Q: What surface of the target does the binder cover? The target is an MPN domain-containing protein from Gammaproteobacteria, and the binder is a nanobody.
Target sequence: MNLLRPRIALLEYEVFMVVFLDSQHKVIAIEEMFRGSISSASVYPREVAKAVLMHNAVAVIFAHNHPSGQTDPSLADKDITHALMNALSLFDVRVLDHFIFGAGPTVSMAERGML
Starting nanobody: QVQLQESGGGLVQAGGSLRLSCAASGSIFTVLLMGWYRQAPGKEREFVAGILYGGSTEYADSVKGRFTISRDNAKNTVYLQMNSLKPEDTAVYYCAVLAIIRRRGGGGGYVIEQYWGQGTQVTVSS

Backbone model:
Amino acid sequence: MNLLRPRIALLEYEVFMVVFLDSQHKVIAIEEMFRGSISSASVYPREVAKAVLMHNAVAVIFAHNHPSGQTDPSLADKDITHALMNALSLFDVRVLDHFIFGAGPTVSMAERGML
Amino acid sequence: QVQLQESGGGLVQAGGSLRLSCAASGSIFTVLLMGWYRQAPGKEREFVAGILYGGSTEYADSVKGRFTISRDNAKNTVYLQMNSLKPEDTAVYYCAVLAIIRRRGGGGGYVIEQYWGQGTQVTVSS
Repeated sequence: MNLLRPRIALLEYEVFMVVFLDSQHKVIAIEEMFRGSISSASVYPREVAKAVLMHNAVAVIFAHNHPSGQTDPSLADKDITHALMNALSLFDVRVLDHFIFGAGPTVSMAERGML
Repeated sequence: QVQLQESGGGLVQAGGSLRLSCAASGSIFTVLLMGWYRQAPGKEREFVAGILYGGSTEYADSVKGRFTISRDNAKNTVYLQMNSLKPEDTAVYYCAVLAIIRRRGGGGGYVIEQYWGQGTQVTVSS
């Protein structure tokens, strides 16, 4: 039984990552777009949109961690995800998922119907 | 499925060096994070070092300046260069990765999963 097996909590700080995808959903690049405390004021849709355009991405996947180890999406997580989706929709760029990882089970916001 | 293959452990005298490697293979879409943990006898498994796809690194305070983590994204391989080894570094070292996998069954979508290696013993004699 693996209930006591450690889960990956590789980072002691919050990081927000963007996986940029081409039209065949192949990975173009992965960038850290923010490090530190994650909030709607700390992750800027303008900077994400600039990176999307620079990479010529047509879709993205977001991933971020909670240093506490908790992986349930917070209200702030939902708010920033929706702000990013709204901004990227102007360029016809799809947000395919937002993963939250930590010491607990990983979470897909898409699987939870939160996108 | 993703498999991790570790190598590079062994016995070394204090002050010596070792290089650990861990290659991830299988049905991988991409590997976001790769890293190393260690577990000494009678102790909890502890973080040693981690590296993001883009190269950003993090180290436990006990190994800063002595250990260097790196990765080769084309090979999905992570390395740990361990210099100035001390008896306190004696432990089983585990490779860990966080990977995105395409969802089974052709319905589309992705899943994110954690994988651990079997561990490799590092023994530092005084």

A: It covers a largely greasy face built from strands and the loops beside them, with a few charged residues at its edges. Counting straight along each chain, the target's Leu10, Met17, Leu21, Val27, Ile30, Ile61, Phe99 and Phe101 supply most of the nonpolar surface, while Glu12, Glu32, Arg35 and Glu111 supply charge. The nanobody meets it with all three CDRs and some framework residues. The structures and the outcomes below are all computed; no experiment has tested them.

Q: The starting design is the first incumbent. Phe29 sits in CDR1. What's the binding verdict on p.Phe29Gln?

A: Unfavorable: weaker predicted binding, so the incumbent stays. Phe29 packs against the target's Leu21, His25 and Val27. Gln29 keeps only Val27 and adds a side-chain hydrogen bond to the backbone of His25. Probably one polar contact doesn't repay the loss of an aromatic ring on a greasy patch.

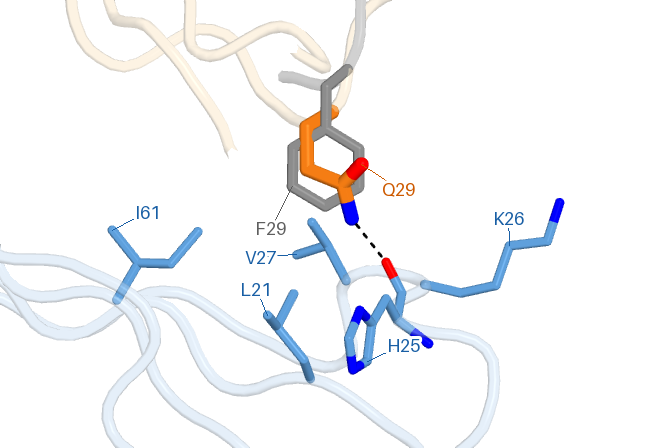
p.Phe29Gln, with the old side chain in gray, the new one in orange and target residues including Leu21, His25 and Val27 in blue. In every panel, a dashed line is a polar contact in that particular model; some don't hold up in repeat predictions, and the text doesn't count them.

Q: Next, two changes in CDR1 and two in CDR3. Relative to the incumbent, would p.Leu33Ile/p.Gly35Ser/p.Leu98Tyr/p.Tyr110Arg be expected to raise or lower binding?

A: Lower it, most likely, and by a lot; the incumbent stays. In the incumbent, Leu33 packs on the target's Leu10, Met17 and Phe101, Leu98 on Phe101, and Tyr110 on Ile61 and Phe99, while Gly35 has little contact. The model can't place this variant reliably, so its new contacts are unknown. A charged Arg110 facing Ile61 and Phe99 is a plausible culprit, but the four changes can't be separated.

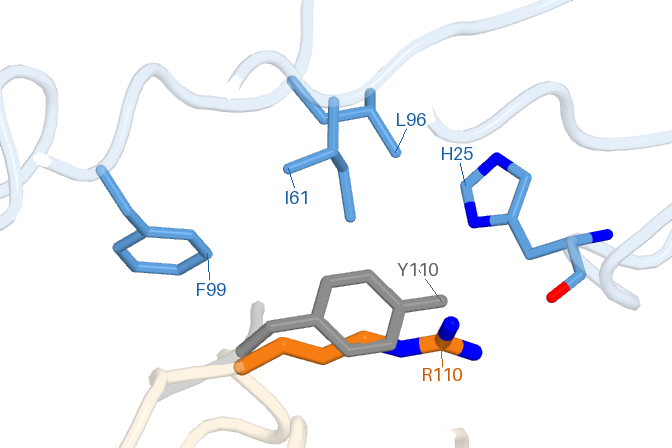
p.Tyr110Arg laid onto the earlier design's pose, near the target's His25, Ile61, Leu96 and Phe99.

Q: Now one change in each CDR: p.Phe29Trp/p.Ser56Asp/p.Ile112Glu. Is predicted binding better, or not?

A: Not. It's predicted to be much worse, and the incumbent stays. Ser56 hydrogen-bonds to the target's Glu32 and Arg35; Ile112 packs on Phe99 and Thr106, and its backbone hydrogen-bonds to Thr106. No dependable pose shows what replaces these. Asp56 would put a negative charge near Glu32, which may repel it, though the blame can't be assigned to one change.

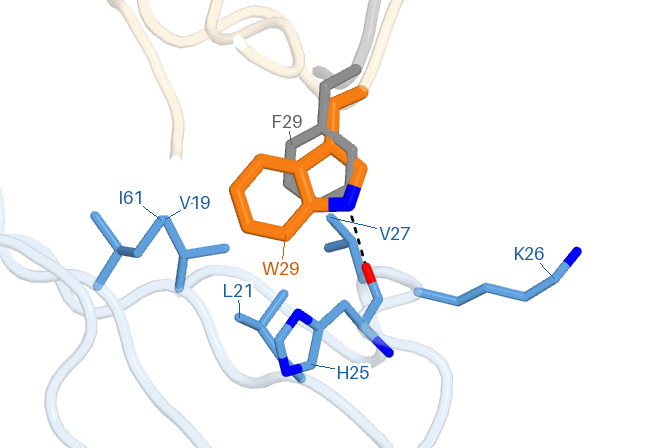
p.Phe29Trp beside the target's Val19, Leu21, His25, Val27 and Ile61.

Q: Glu58 is in CDR2, and Ala96 and Ile100 are in CDR3. What's the binding verdict on p.Glu58Lys/p.Ala96Ile/p.Ile100Val?

A: Unfavorable: weaker predicted binding, and nothing is carried forward. Glu58 lies near the target's Glu12, a like charge, so Lys58 might look like a repair. Ala96 packs on Ile8, and Ile100 makes only slight contact with Val19 and Ile61. The variant's pose is too uncertain to say what went wrong.

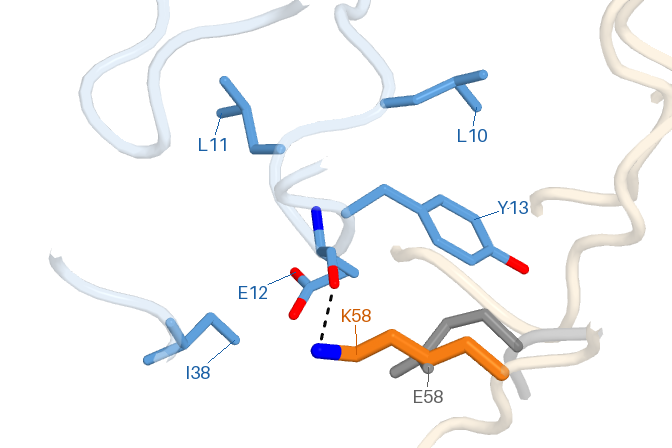
p.Glu58Lys near the target's Leu10, Leu11, Glu12 and Tyr13.

Q: Back to CDR2 for a single change. Relative to the incumbent, would p.Ser56Thr be expected to raise or lower binding?

A: Neither; it would likely leave binding unchanged, so the incumbent stays. Thr56 keeps the hydrogen bonds to the target's Glu32 and Arg35. Both side chains carry a hydroxyl, which probably explains the tie.

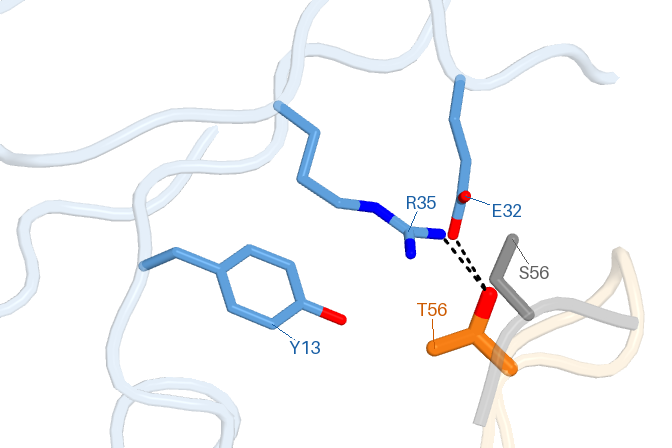
p.Ser56Thr with the target's Tyr13, Glu32 and Arg35.

Q: Two CDR1 changes come together in p.Phe29Gln/p.Leu32Met. Is predicted binding better, or not?

A: Better, yes, by prediction, and this variant becomes the incumbent. Gln29 now only grazes the target's Val27. Leu32 packed on Met17 and Ile30; Met32 reaches those and Val19 too. Elsewhere, Ile100 packs on Val19 and Arg103 gains a salt bridge with Asp97. Since Gln29 alone scored as a loss, Met32 appears to more than offset it, perhaps because its long, flexible side chain suits this nonpolar patch.

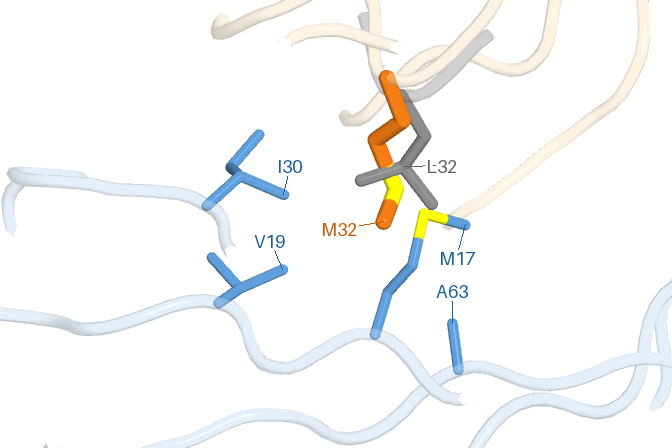
p.Leu32Met among the target's Met17, Val19, Ile30 and Ala63.

Q: Three changes in CDR3 follow. What's the binding verdict on p.Ile100Leu/p.Tyr110Phe/p.Val111Lys?

A: Favorable: stronger predicted binding, and all three are carried forward. Tyr110 hydrogen-bonds to the backbone of the target's His25 and packs on Val27 and Ile61. Phe110 gives up that bond and packs on Leu21, His25, Ile61 and Leu96. Leu100 touches its neighbors lightly, and residue 111 stays at the margin by Phe99. Arg102 picks up a hydrogen bond to the His25 backbone, while Arg103 loses Asp97. A purely nonpolar ring may suit this pocket better, but the three changes share the credit.

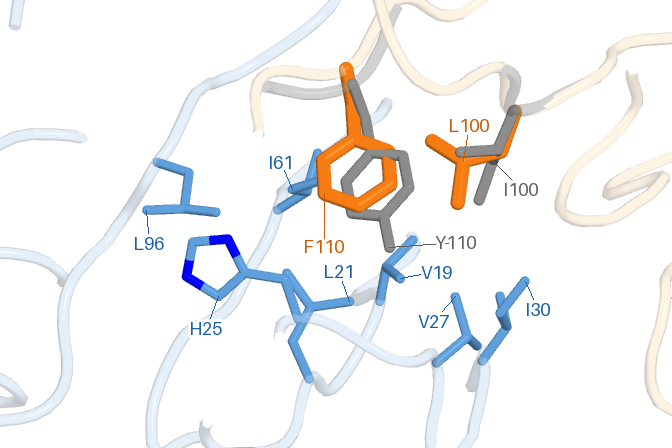
p.Tyr110Phe and p.Ile100Leu near the target's Val19, Leu21, His25, Ile61 and Leu96.

Q: One change per CDR again: p.Thr30Ile/p.Tyr53Asp/p.Leu98Trp. Relative to the incumbent, would it be expected to raise or lower binding?

A: Lower it, most likely, and sharply; the incumbent stays. Ile30 and Asp53 still contact the target's Ile30, and Trp98 trades Leu10 for Ile8 while keeping Phe101. But the whole pose shifts, losing Tyr37's hydrogen bond to the Leu10 backbone, Gln114's to the Gly102 backbone, and the salt bridge from Glu58 to Arg35. Bulky Trp98 may force the shift, though no single change is isolated.

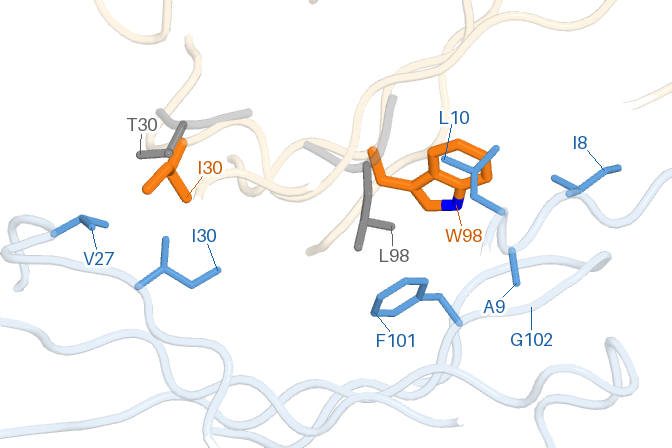
p.Leu98Trp and p.Thr30Ile near the target's Ile8, Leu10, Val27, Ile30 and Phe101.

Q: Leu33, in CDR1, now packs on the target's Leu10 and Leu11. Is predicted binding better after p.Leu33Tyr, or not?

A: Better, yes, as modelled, and Tyr33 joins the incumbent. It keeps both leucines and adds a hydrogen bond to the backbone of Leu10, where the binder's Trp116 now packs as well. Tyrosine probably suits the spot because it offers both a ring and a hydroxyl.

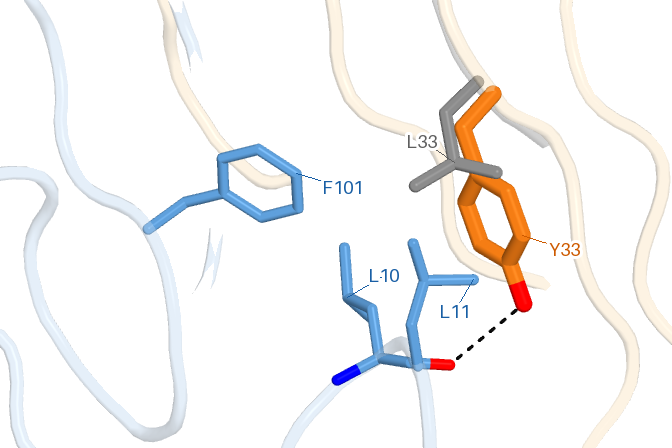
p.Leu33Tyr against the target's Leu10, Leu11 and Phe101.

Q: Leu52 is in CDR2 and Ile112 in CDR3. What's the binding verdict on p.Leu52Asn/p.Ile112Val?

A: Indifferent: no real change predicted, so the incumbent stays. Asn52 still packs on the target's Glu32 and now hydrogen-bonds to it. Val112 keeps Phe99 and the backbone hydrogen bond to Thr106. Against that, Tyr33 loses its bond to the Leu10 backbone and Ser56 its bond to Glu32, so gains and losses may cancel.

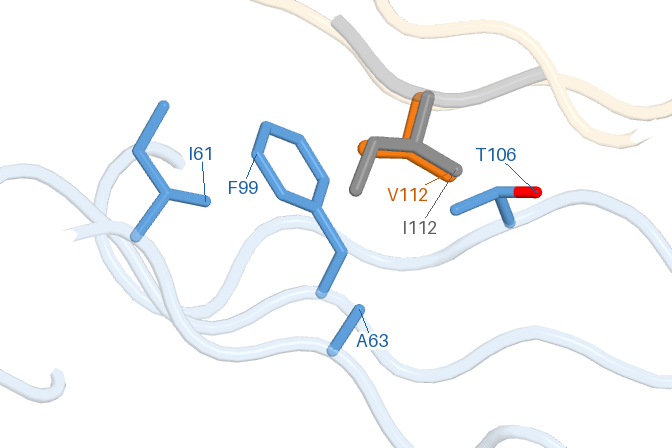
p.Ile112Val, from the pair with p.Leu52Asn, by the target's Ile61, Ala63, Phe99 and Thr106.

Q: Val112 appears again, this time with a CDR1 change: p.Thr30Met/p.Ile112Val. Relative to the incumbent, would binding be expected to rise or fall?

A: Fall, most likely, and steeply; the incumbent stays. Met30 still packs on the target's Ile30, but the pose moves. Met32 loses Met17 and Ile30, and residue 112 loses its backbone hydrogen bond to Thr106. The larger Met30 may crowd Met32, though the pair can't settle that.

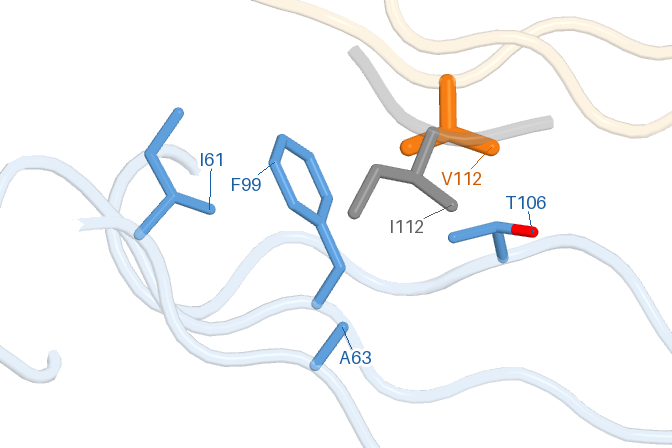
p.Ile112Val, from the pair with p.Thr30Met, by the target's Ile61, Ala63, Phe99 and Thr106.

Q: What about four aromatic replacements across the CDRs, p.Tyr33Phe/p.Tyr53Trp/p.Leu100Phe/p.Ile112Phe? Is predicted binding better, or not?

A: Not. It's predicted to be far worse, and the incumbent stays. Phe33 leaves the target's Leu10 and Leu11 for Ile8. Phe100 gains Val27 and Ile61, and Phe112 gains Ala63 but loses the backbone bond to Thr106. The pose shifts, perhaps because so much added bulk in CDR3 doesn't fit; the changes remain entangled.

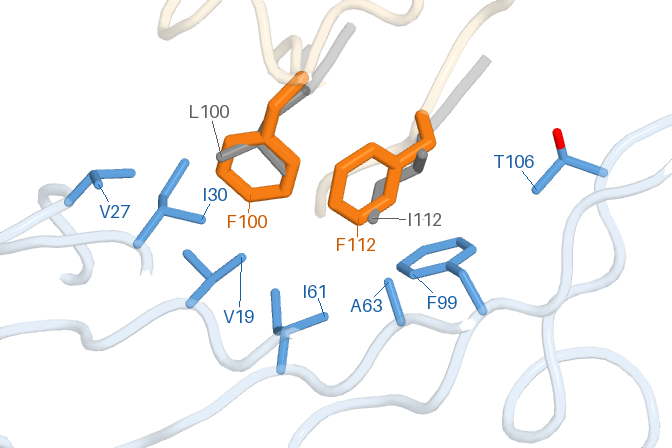
p.Ile112Phe and p.Leu100Phe among the target's Val19, Val27, Ile61, Ala63 and Phe99.

Q: Tyr53 is in CDR2 and Gln114 near the end of CDR3. What's the binding verdict on p.Tyr53Ile/p.Gln114Glu?

A: Unfavorable: much weaker predicted binding, with the incumbent kept. Ile53 still packs on the target's Ile30. Gln114 had packed on Leu10 and hydrogen-bonded to the backbones of Gly102 and Gly104; Glu114 loses all of that and only skims Arg5 and Pro6 in a shifted pose. The new negative charge may be poorly suited here, but Ile53 isn't ruled out.

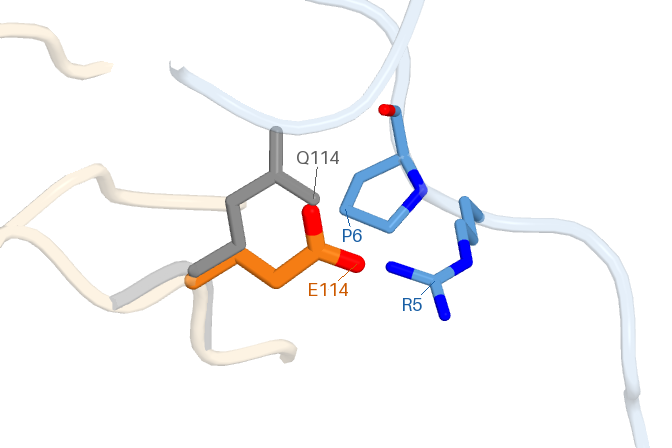
p.Gln114Glu near the target's Arg5 and Pro6, with the old binder laid onto the new pose.

Q: Take the valine by itself, then. Relative to the incumbent, would p.Ile112Val be expected to raise or lower binding?

A: Lower it, most likely, and by a wide margin; the incumbent stays. Val112 packs on the target's Phe99, Phe101 and Thr106 but loses the backbone hydrogen bond to Thr106, and the pose shifts. Trimming one carbon is a small change, and the contacts don't explain so large a drop, especially as the same valine was neutral beside Asn52.

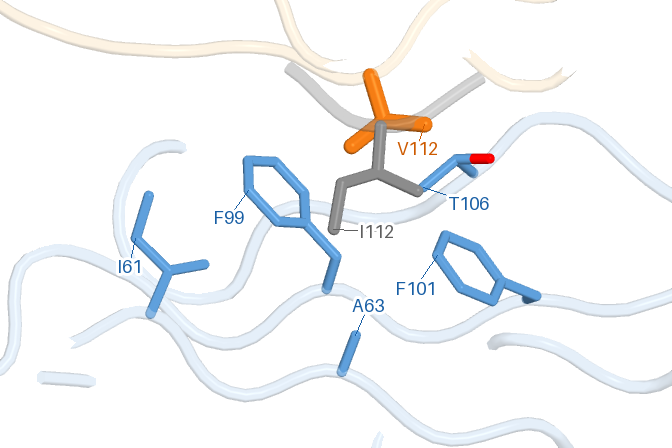
p.Ile112Val alone, by the target's Ile61, Phe99, Phe101 and Thr106.

Q: And the asparagine by itself? Is predicted binding better after p.Leu52Asn, or not?

A: Not better; unchanged by prediction, and the incumbent stays. Asn52 packs on and hydrogen-bonds to the target's Glu32, while Tyr33 again loses its bond to the Leu10 backbone. A polar side chain suits a charged neighbor, but the gain seems to be balanced elsewhere.

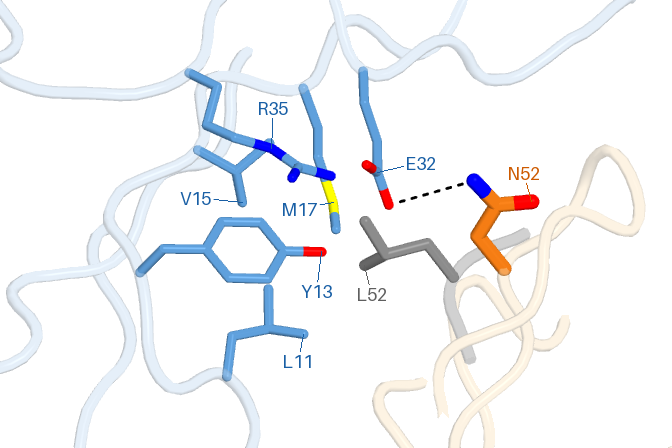
p.Leu52Asn near the target's Val15, Met17, Glu32 and Arg35.

Q: Glu58 now packs on the target's Tyr13 and forms a salt bridge with Arg35. What's the binding verdict on p.Glu58Asn?

A: Indifferent: no real change predicted, and the incumbent stays. Asn58 keeps Tyr13 but, being uncharged, gives up the salt bridge. That bridge apparently adds little on balance, perhaps because Glu12 is also close by.

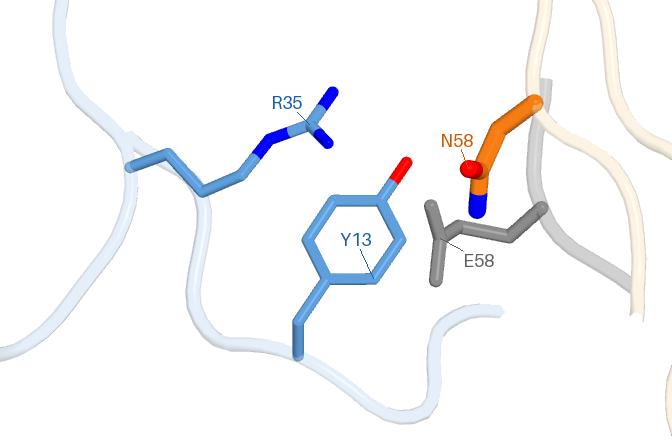
p.Glu58Asn with the target's Tyr13 and Arg35.

Q: Now combine those three changes with a proline in CDR3: p.Leu52Asn/p.Glu58Asn/p.Gly106Pro/p.Ile112Val. Relative to the incumbent, would binding be expected to rise or fall?

A: Rise, most likely, and this variant becomes the incumbent. Asn52 holds the target's Glu32, and Val112 keeps Phe99 and its backbone bond to Thr106. Tyr53 adds Ala29, Ala96 adds Leu10 and Leu98 adds Met17. Residue 106 has no steady contact before or after, so Pro106 may help by stiffening the loop. As Asn52 with Val112 was neutral, the gain seems to need Asn58, Pro106 or both.

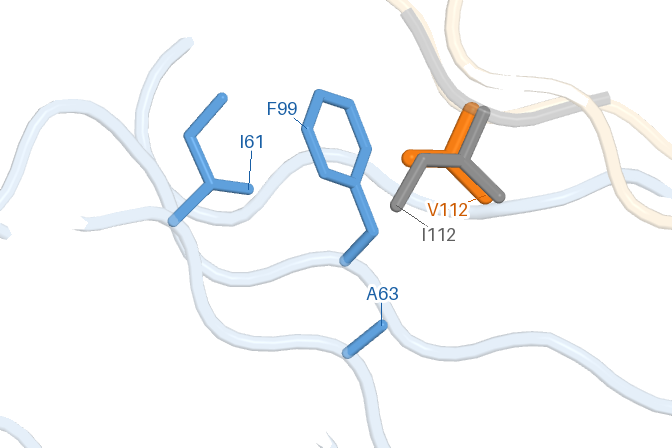
p.Ile112Val, from the four-change variant, by the target's Ile61, Ala63 and Phe99.

Q: Which design is the overall best, then?

A: That last variant, predicted to bind far better than the starting design, with a confidently modelled interface.
Final nanobody: QVQLQESGGGLVQAGGSLRLSCAASGSIQTVMYMGWYRQAPGKEREFVAGINYGGSTNYADSVKGRFTISRDNAKNTVYLQMNSLKPEDTAVYYCAVLALIRRRGPGGGFKVEQYWGQGTQVTVSS

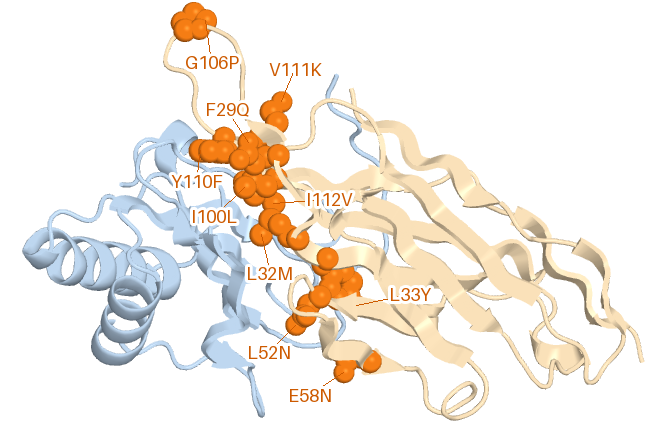
The whole final complex, with the target in pale blue, the binder in pale orange and the side chains that differ from the start as orange spheres.

Q: What does this target want from a binder?

A: The predictions favor nonpolar side chains over its greasy center: Met32, Leu98 and Phe110, with Tyr33 against the target's Leu10 and Leu11. Tyr33's hydrogen bond is absent from the final model, so its ring may matter more. At the edges they favor polar partners: Asn52 and Ser56 or Thr56 near Glu32, Gln114 at the Gly102 backbone, and Arg103 paired with Glu111. Position 58 accepts Glu or Asn.

Position 112 takes Ile, or Val in the right company; Val alone fared badly. Gln29 is favored only alongside Met32. The predictions advise against charge at 110, 112 or 114 and extra bulk at 30, 98 or 112, and they favor keeping Tyr53. Those warnings come from combined changes, so each is a lead rather than a rule.